# Fitting a nanobody to an mRNA interferase

The target is an mRNA interferase from a Poribacteria bacterium, possibly just one domain of the protein. Enzymes of this kind cleave messenger RNA.

Target sequence: MSPKIPNPRRGEVWDINFDPTIGTEIKKTRPAVVLNINSIRHLKIRLVAPITSWNNQYSNKIWVVEIKPDAANGLSHVSGVDTMQMKGVDTTRFLNKRGRLKATDMDEINAAIVAIIDFV

The binder is a nanobody, a single antibody domain with three variable loops, CDR1 to CDR3, on a supporting framework. Numbering runs sequentially along each chain and follows no antibody scheme.

Starting nanobody: QVQLVESGGGLVQAGGSLRLSCAASGAAISRLDITWFRQAPGKEREFVAAVFTDDGSKTYLPSVKGRFTISRDNAKNTVYLQMSSLKPEDTAVYYCGGWRLGRSGDGDIEVYWGQGTQVTVSS

Backbone model:
Amino acid sequence: MSPKIPNPRRGEVWDINFDPTIGTEIKKTRPAVVLNINSIRHLKIRLVAPITSWNNQYSNKIWVVEIKPDAANGLSHVSGVDTMQMKGVDTTRFLNKRGRLKATDMDEINAAIVAIIDFV
Amino acid sequence: QVQLVESGGGLVQAGGSLRLSCAASGAAISRLDITWFRQAPGKEREFVAAVFTDDGSKTYLPSVKGRFTISRDNAKNTVYLQMSSLKPEDTAVYYCGGWRLGRSGDGDIEVYWGQGTQVTVSS
Repeated sequence: MSPKIPNPRRGEVWDINFDPTIGTEIKKTRPAVVLNINSIRHLKIRLVAPITSWNNQYSNKIWVVEIKPDAANGLSHVSGVDTMQMKGVDTTRFLNKRGRLKATDMDEINAAIVAIIDFV
Repeated sequence: QVQLVESGGGLVQAGGSLRLSCAASGAAISRLDITWFRQAPGKEREFVAAVFTDDGSKTYLPSVKGRFTISRDNAKNTVYLQMSSLKPEDTAVYYCGGWRLGRSGDGDIEVYWGQGTQVTVSS
């Protein structure tokens, strides 16, 4: 039986296997959001940012975006999108779709990415 | 007004089966992404299963994969969660959540919740 190859779209939240990794890179299977534009979905790679449980210490970190859970995004609790752990991953790392983020959340994530890459 | 109403919960012995229903009104179920969550007393709400309209894909919590099946019946405007081989750890209030894009085109997402249905699995 051939497994179905995932074709994730921008804004979708998926469980992703990040292992193996090195150092302080994100590890294990974690939810993550797809960041890349949909017009390049023919590629076997996706740009993602991991999602972790919210910690009040993140409120002073411009690269962590707070996400409130809802039925659309499939998250269980208040979470943070860690744009400093943004990375390209092979589509075979995508395990389970949970949902997608709303446009306003994606706008905040874009703003965080723009800030940390010093875009002008 | 879109409404989601769950039904089919109850008391069942371990190893038994139940089918939960999530009936939609005010919108076609074929246009809603539907997610089942569950919440046990004192615990956080937990994702259980989802079915998506864009590609028909289905996602399951690993601990229920192979035991639970989500399905959509457009004729009855209902999503089902067929639960088999139930365990005491499956005891929870099960909620149906749904969402779709709003009409404005500005990326708004409309989110709907049911009231929940109790599932109790005795050993």

The site on the target has two main parts. One is a strand from Leu95 to Arg100, rich in positive charge, with Glu12 and Trp14 nearby and Lys102 just beyond its end. The other is a loop from Pro69 to His77 that presents the small residues Ala71, Ala72 and Gly74. At the start, the nanobody's CDR2 lies against the strand, its framework meets the loop, and its CDR3 reaches both.

All structures and outcomes here are computed, and none comes from an assay. Each mutant is built on the best design so far, the incumbent, and compared with it.

## Where CDR3 and CDR2 meet the loop and strand

Should we expect the nanobody edits Trp99Tyr and Val111Leu to leave binding intact, or change it? The prediction is a change for the better, and the mutant becomes the incumbent. Tyr99 packs against the target's Ala72 and Arg100, as tryptophan does. Val111 reaches only the target's Ala71, whereas the longer leucine also covers Asp70 and Ala72. Elsewhere, the binder's Leu101 settles against the target's Arg100, and its Asp55 loses a salt bridge to the target's Lys97. Fuller coverage of the loop is a plausible source of the gain, but the two edits cannot be judged separately.

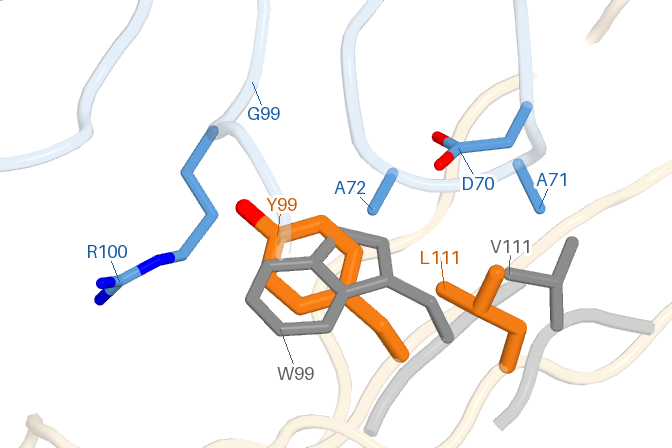
Trp99Tyr and Val111Leu near the target's Asp70, Ala71, Ala72 and Arg100, with old side chains in gray, new ones in orange and target residues in blue. Throughout, dashed lines are the polar contacts of just the one model drawn; the description keeps to bonds found in a majority of the models.

How does Phe52Tyr, in CDR2, compare with the incumbent? It is predicted to do far worse and is dropped. Phe52 lies across the target's Lys97, Arg98 and Gly99, and with tyrosine there the binder has no reliable modelled placement. The only addition is a hydroxyl, which suggests that this spot lacks either room or a hydrogen-bond partner for it.

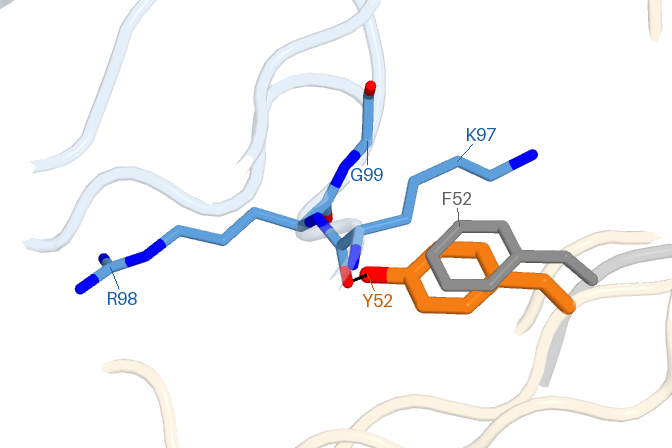
Phe52Tyr beside the target's Lys97, Arg98 and Gly99.

Does a mutant carrying Thr59His, Tyr99Trp and Leu101Glu hold the target more tightly? By the prediction, yes, and all three edits go forward. His59, in CDR2, keeps threonine's packing on the target's Asn96 and Lys97 and its hydrogen bond to the Lys97 backbone, and the ring also reaches the target's Trp14. The restored Trp99 packs on Ala72 and Arg100 of the target. Glu101 only grazes Arg100, giving up leucine's packing but bringing a complementary charge. The binder's Phe37 gains contact with the target's Gly74, while its Trp113 loses Asp70. The reach to Trp14 may help, though the credit belongs to the set.

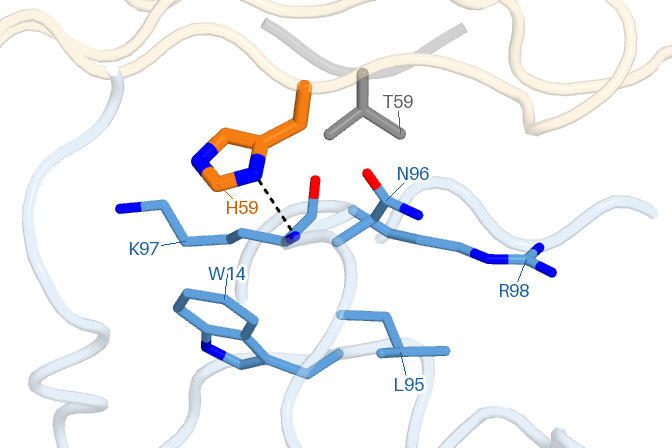
Thr59His beside the target's Trp14, Asn96 and Lys97.

## The CDR3 edge and the surroundings of the target's Lys97

Will Asp108Leu, in CDR3, leave binding as it is? The model predicts a large change for the worse, so the incumbent stays. Asp108 has no lasting contact with the target, yet the leucine mutant cannot be placed with confidence. No lost contact explains this. A branched, greasy side chain may suit this part of the loop poorly.

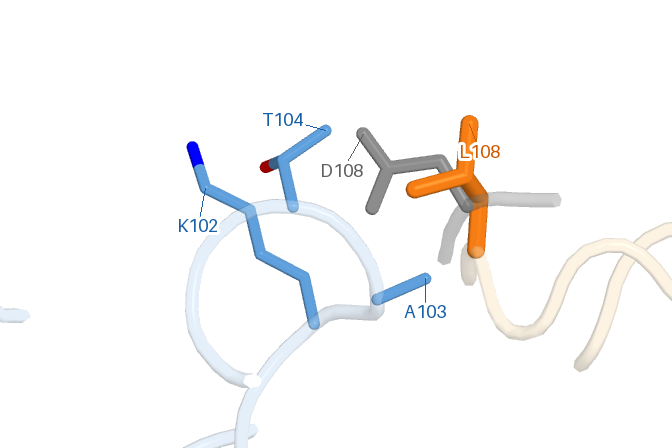
Asp108Leu, laid onto the incumbent's pose, near the target's Lys102, Ala103 and Thr104.

What does Ser57Trp, in CDR2, do to the binder's standing? The mutant is expected to fall far below the incumbent and is set aside. Ser57 merely brushes the target's Lys97, and tryptophan leaves the model without a dependable complex. The large ring might crowd Lys97 or the nearby start of the target chain.

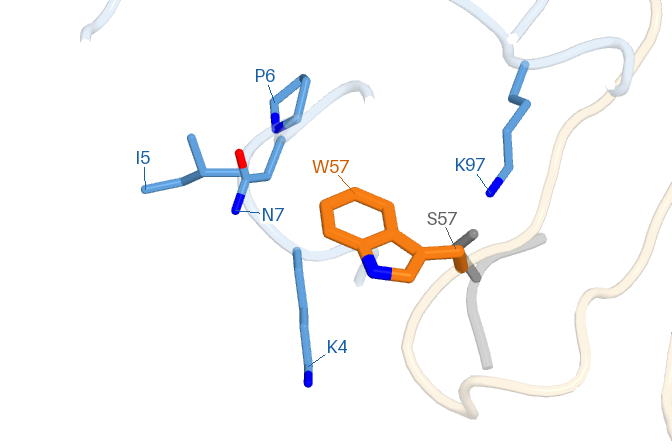
Ser57Trp, laid onto the incumbent's pose, near the target's Lys4, Ile5, Pro6, Asn7 and Lys97.

Does Asp55Trp, in the same loop, tighten the hold? Seemingly not: the predicted grip loosens sharply, no trustworthy pose emerges, and Asp55 stays. This aspartate has no steady partner in the incumbent, though it pairs with the target's Lys97 in the starting design. Its charge may still be useful near that lysine, or a bulky hydrophobic replacement may disturb CDR2.

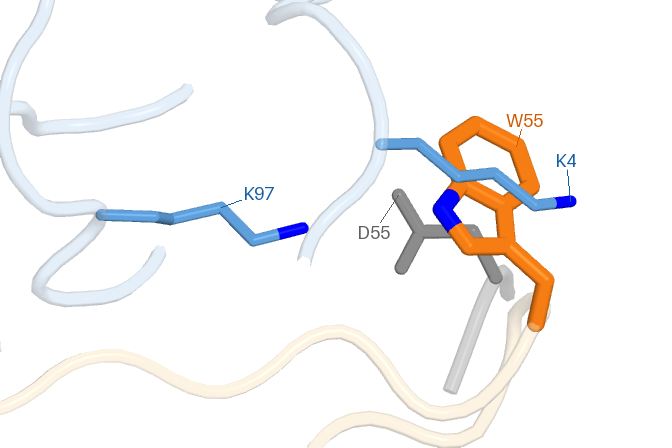
Asp55Trp, laid onto the incumbent's pose, near the target's Lys4 and Lys97.

Should we expect the neighboring edit Asp54Ala to alter binding? Yes, the prediction is much worse, and the edit is discarded. Asp54 forms a salt bridge with the target's Lys97 but also sits near the like charge of the target's Glu12. Alanine removes both the attraction and the repulsion, and the pose becomes uncertain. The salt bridge is probably worth more than the repulsion costs.

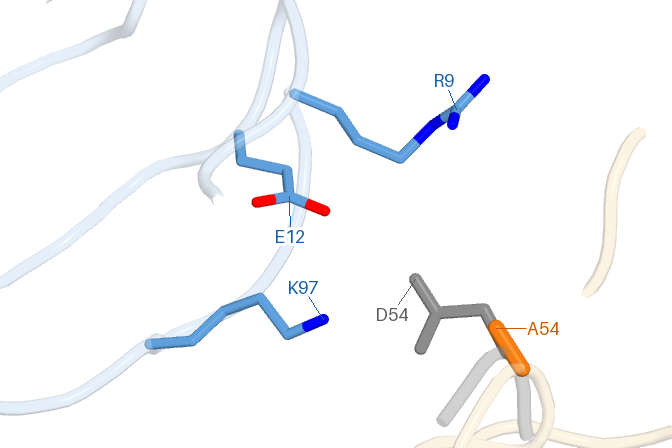
Asp54Ala, laid onto the incumbent's pose, near the target's Arg9, Glu12 and Lys97.

## The margins of CDR3 and CDR1

How does Asp106Asn, in CDR3, measure up? It is predicted to outperform the incumbent and takes its place. Asp106 has no steady target contact, and asparagine just skims the target's Ala103. The edit removes a negative charge while keeping nearly the same shape, but so faint a contact hardly explains the gain.

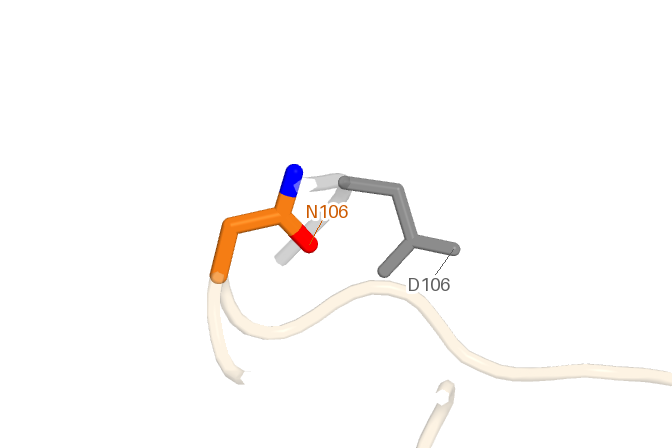
Asp106Asn, with the previous binder laid onto the mutant's pose and no target residue close enough to draw.

Does the same exchange in CDR1, Asp33Asn, give a tighter hold? In the model it does, and this edit is kept too. Neither side chain makes steady contact with the target, so any effect is presumably indirect, perhaps through the arrangement of the binder's own loops.

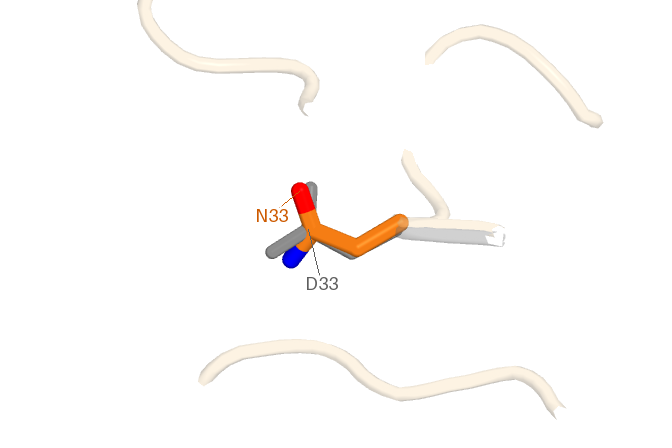
Asp33Asn, with no target residue close enough to draw.

## The base of CDR3 and its partners in CDR2

Will the binder's Gly98Phe preserve binding or shift it? The predicted shift is strongly for the worse, and glycine stays. Gly98 lightly touches the target's Ala71, while phenylalanine finds no steady partner. The binder's Thr35 and Trp99 gain hydrogen bonds to the Ala71 backbone, and Trp99 now packs on Ala71 but loses the target's Gly99. The ring seems to force a rearrangement, and the added hydrogen bonds evidently do not make up for it.

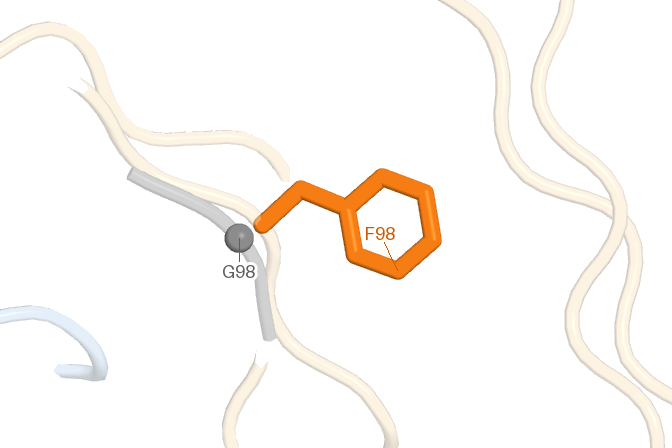
Gly98Phe, with no target residue close enough to draw.

How do Asp55Leu and Gly98Leu fare together? The mutant is predicted to trail the incumbent badly, has no convincing pose, and is dropped. In the incumbent, the binder's Asp55 grazes the target's Lys97 and its Gly98 grazes Ala71. Either edit could be responsible, since a large hydrophobic residue at each position has already done poorly alone.

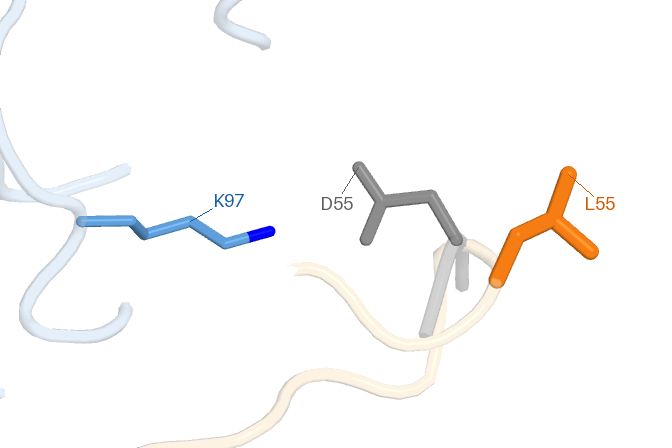
Asp55Leu, laid onto the incumbent's pose, beside the target's Lys97.

Does the binder's Gly97Thr strengthen the grip? Seemingly not; the modelled grip loosens, and the edit is not kept. Threonine turns glycine's light touch on the target's Ala71 into real packing, so more contact is not automatically better. Its branched side chain may hold the loop slightly away or strain the base of CDR3.

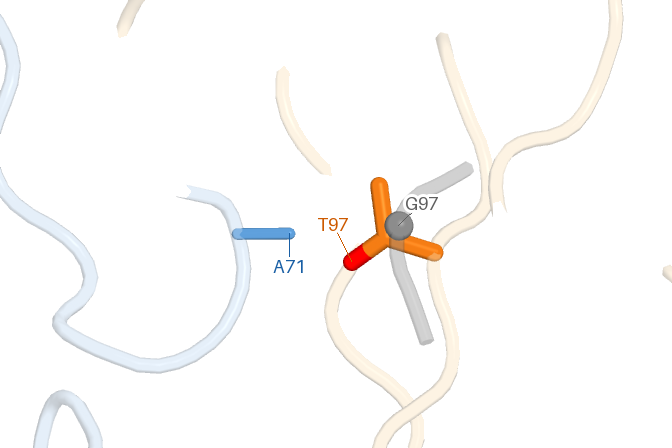
Gly97Thr beside the target's Ala71.

Should we expect His59Thr with Trp99Tyr to leave binding intact? No, the prediction worsens, and the incumbent stands. Thr59 retains the contacts with the target's Asn96 and Lys97, including the backbone hydrogen bond, but no longer reaches Trp14. Tyr99 covers the same target residues as tryptophan: Ala72, Gly99 and Arg100. The binder's Phe47 gains the target's Gly74, and its Ile109 loses Ala72. With Glu101 unchanged, this supports His59 and Trp99 as a pair, without showing which matters more.

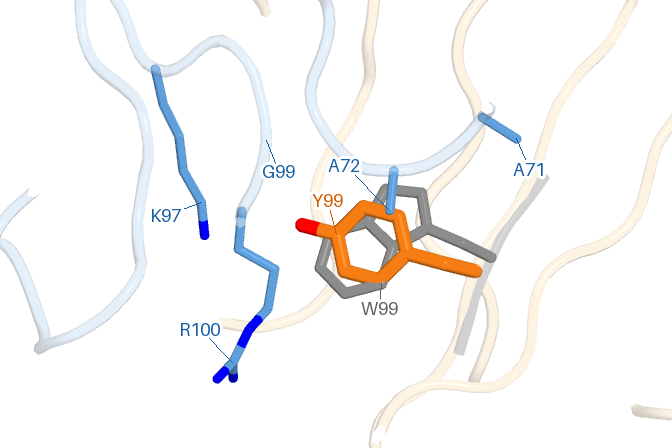
Trp99Tyr near the target's Ala72, Gly99 and Arg100.

## Along CDR3 and across the binding face

What is the effect of Ile109Ala, in CDR3? The mutant is predicted to underperform the incumbent, so isoleucine stays. Ile109 packs on the target's Ala72, Arg100 and Lys102, whereas alanine scarcely reaches the first two. The binder's Trp99 also loses the target's Gly99, and its Leu111 loses Ala71. Isoleucine appears both to fill this space and to support its neighbors.

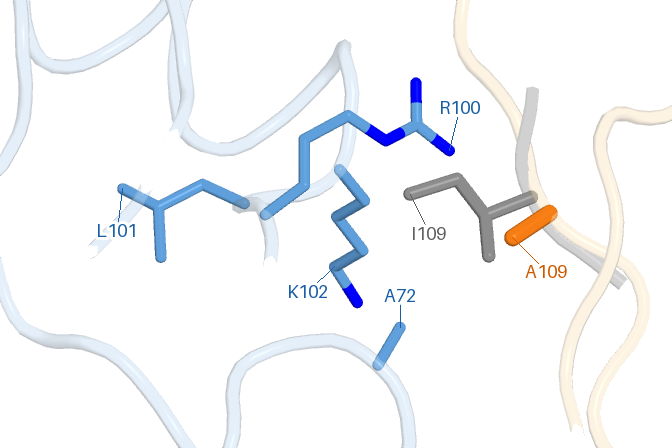
Ile109Ala near the target's Ala72, Arg100 and Lys102.

Does Arg103Asp, also in CDR3, make the binder hold on more tightly? Apparently not; the predicted grip stays similar, and the incumbent is retained. Neither residue contacts the target steadily, which may be why even a reversal of charge makes so little difference.

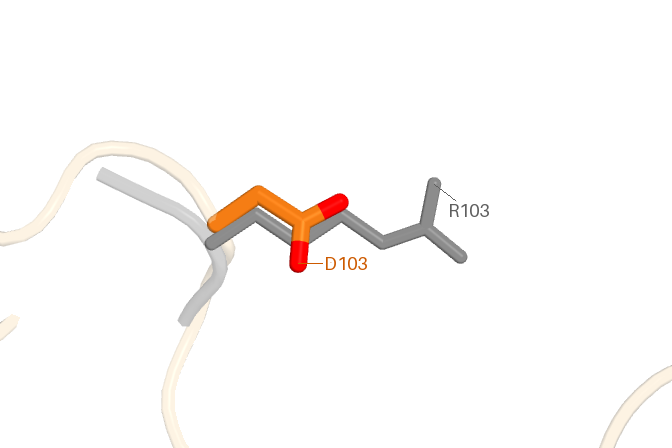
Arg103Asp, with no target residue close enough to draw.

Will the binder edits Thr35Val, Phe52Tyr and Gly97Glu change binding? They are predicted to make it far worse, with no reliable pose, and none is kept. Thr35, in CDR1, lightly touches the target's Ala71 and Arg98, Phe52 covers the target's Lys97 to Gly99, and Gly97 skims Ala71. Tyr52 alone has already caused a similar loss, so we cannot assign a separate cost to the valine or the glutamate.

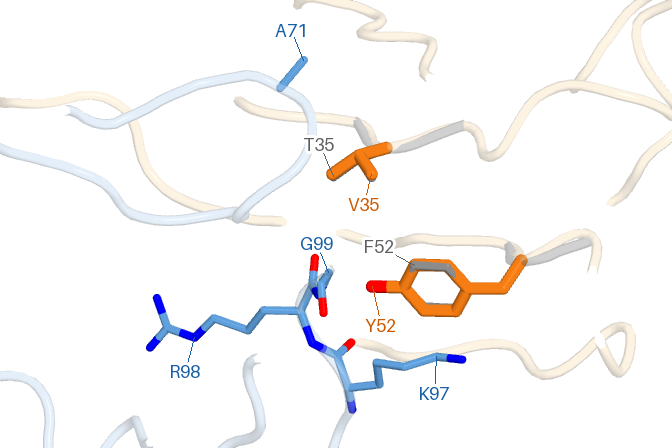
Phe52Tyr and Thr35Val, laid onto the incumbent's pose, near the target's Ala71, Lys97, Arg98 and Gly99.

How does Asp108Ser compare with the incumbent? It is predicted to be roughly a match, and the incumbent stays. Asp108 now brushes the target's Arg100, and serine has no steady contact. The charge therefore seems dispensable, and leucine's poor result in an earlier design more likely reflects its bulk or hydrophobicity.

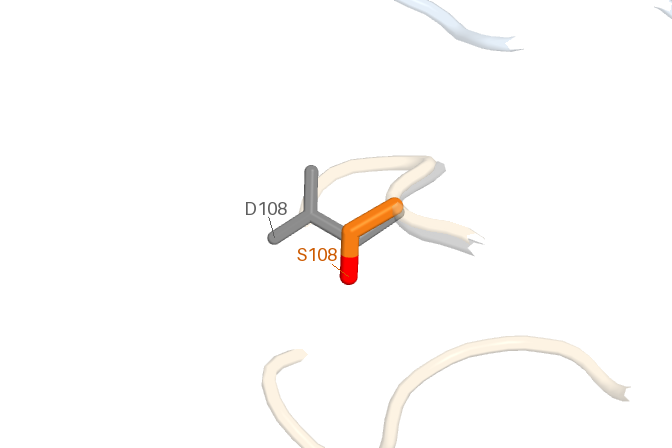
Asp108Ser, with no target residue close enough to draw.

## What this target wants from a binder

The best design overall carries Asp33Asn, Thr59His, Leu101Glu, Asp106Asn and Val111Leu. It is predicted to bind far better than the starting nanobody, with a confidently modelled interface.

Its sequence: QVQLVESGGGLVQAGGSLRLSCAASGAAISRLNITWFRQAPGKEREFVAAVFTDDGSKHYLPSVKGRFTISRDNAKNTVYLQMSSLKPEDTAVYYCGGWREGRSGNGDIELYWGQGTQVTVSS

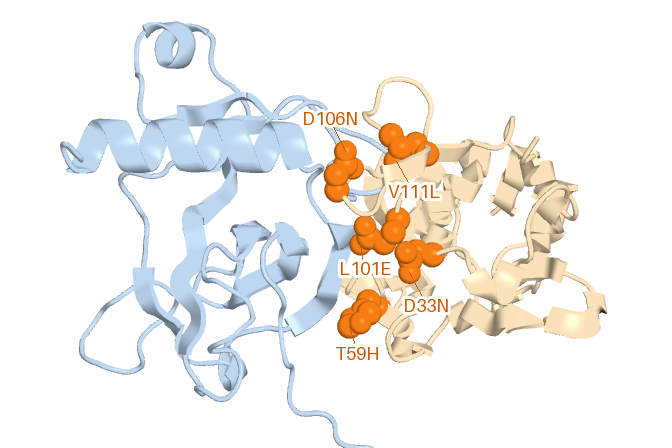
The whole final complex, with the target in pale blue, the binder in pale orange and the side chains that differ from the start as orange spheres.

Along the target's strand, the predictions favor the binder's Phe52 across Lys97 to Gly99, an acidic Asp54 paired with Lys97, and His59 reaching Trp14 while bonding to the Lys97 backbone. In the final model, the target's Arg100 takes a salt bridge from the binder's Glu101 and a backbone hydrogen bond from its Gly107.

Over the target's alanine-rich loop, they favor substantial hydrophobic side chains at binder positions 99, 109 and 111: tryptophan, isoleucine and leucine. The framework adds packing through Phe37, Phe47 and Trp113, and hydrogen bonds from Glu44 and Arg45 to the target's Leu75 to His77, though none of these positions is tested by an edit. At the margins, asparagine is preferred to aspartate at binder positions 33 and 106, for reasons the contacts leave open.

The predictions argue against a hydroxyl on the binder's Phe52, trimming Asp54 or Ile109 to alanine, enlarging its Gly97 or Gly98, and placing bulky hydrophobic residues at positions 55, 57 or 108. A residue that hardly touches the target does not necessarily mark room for a bigger one.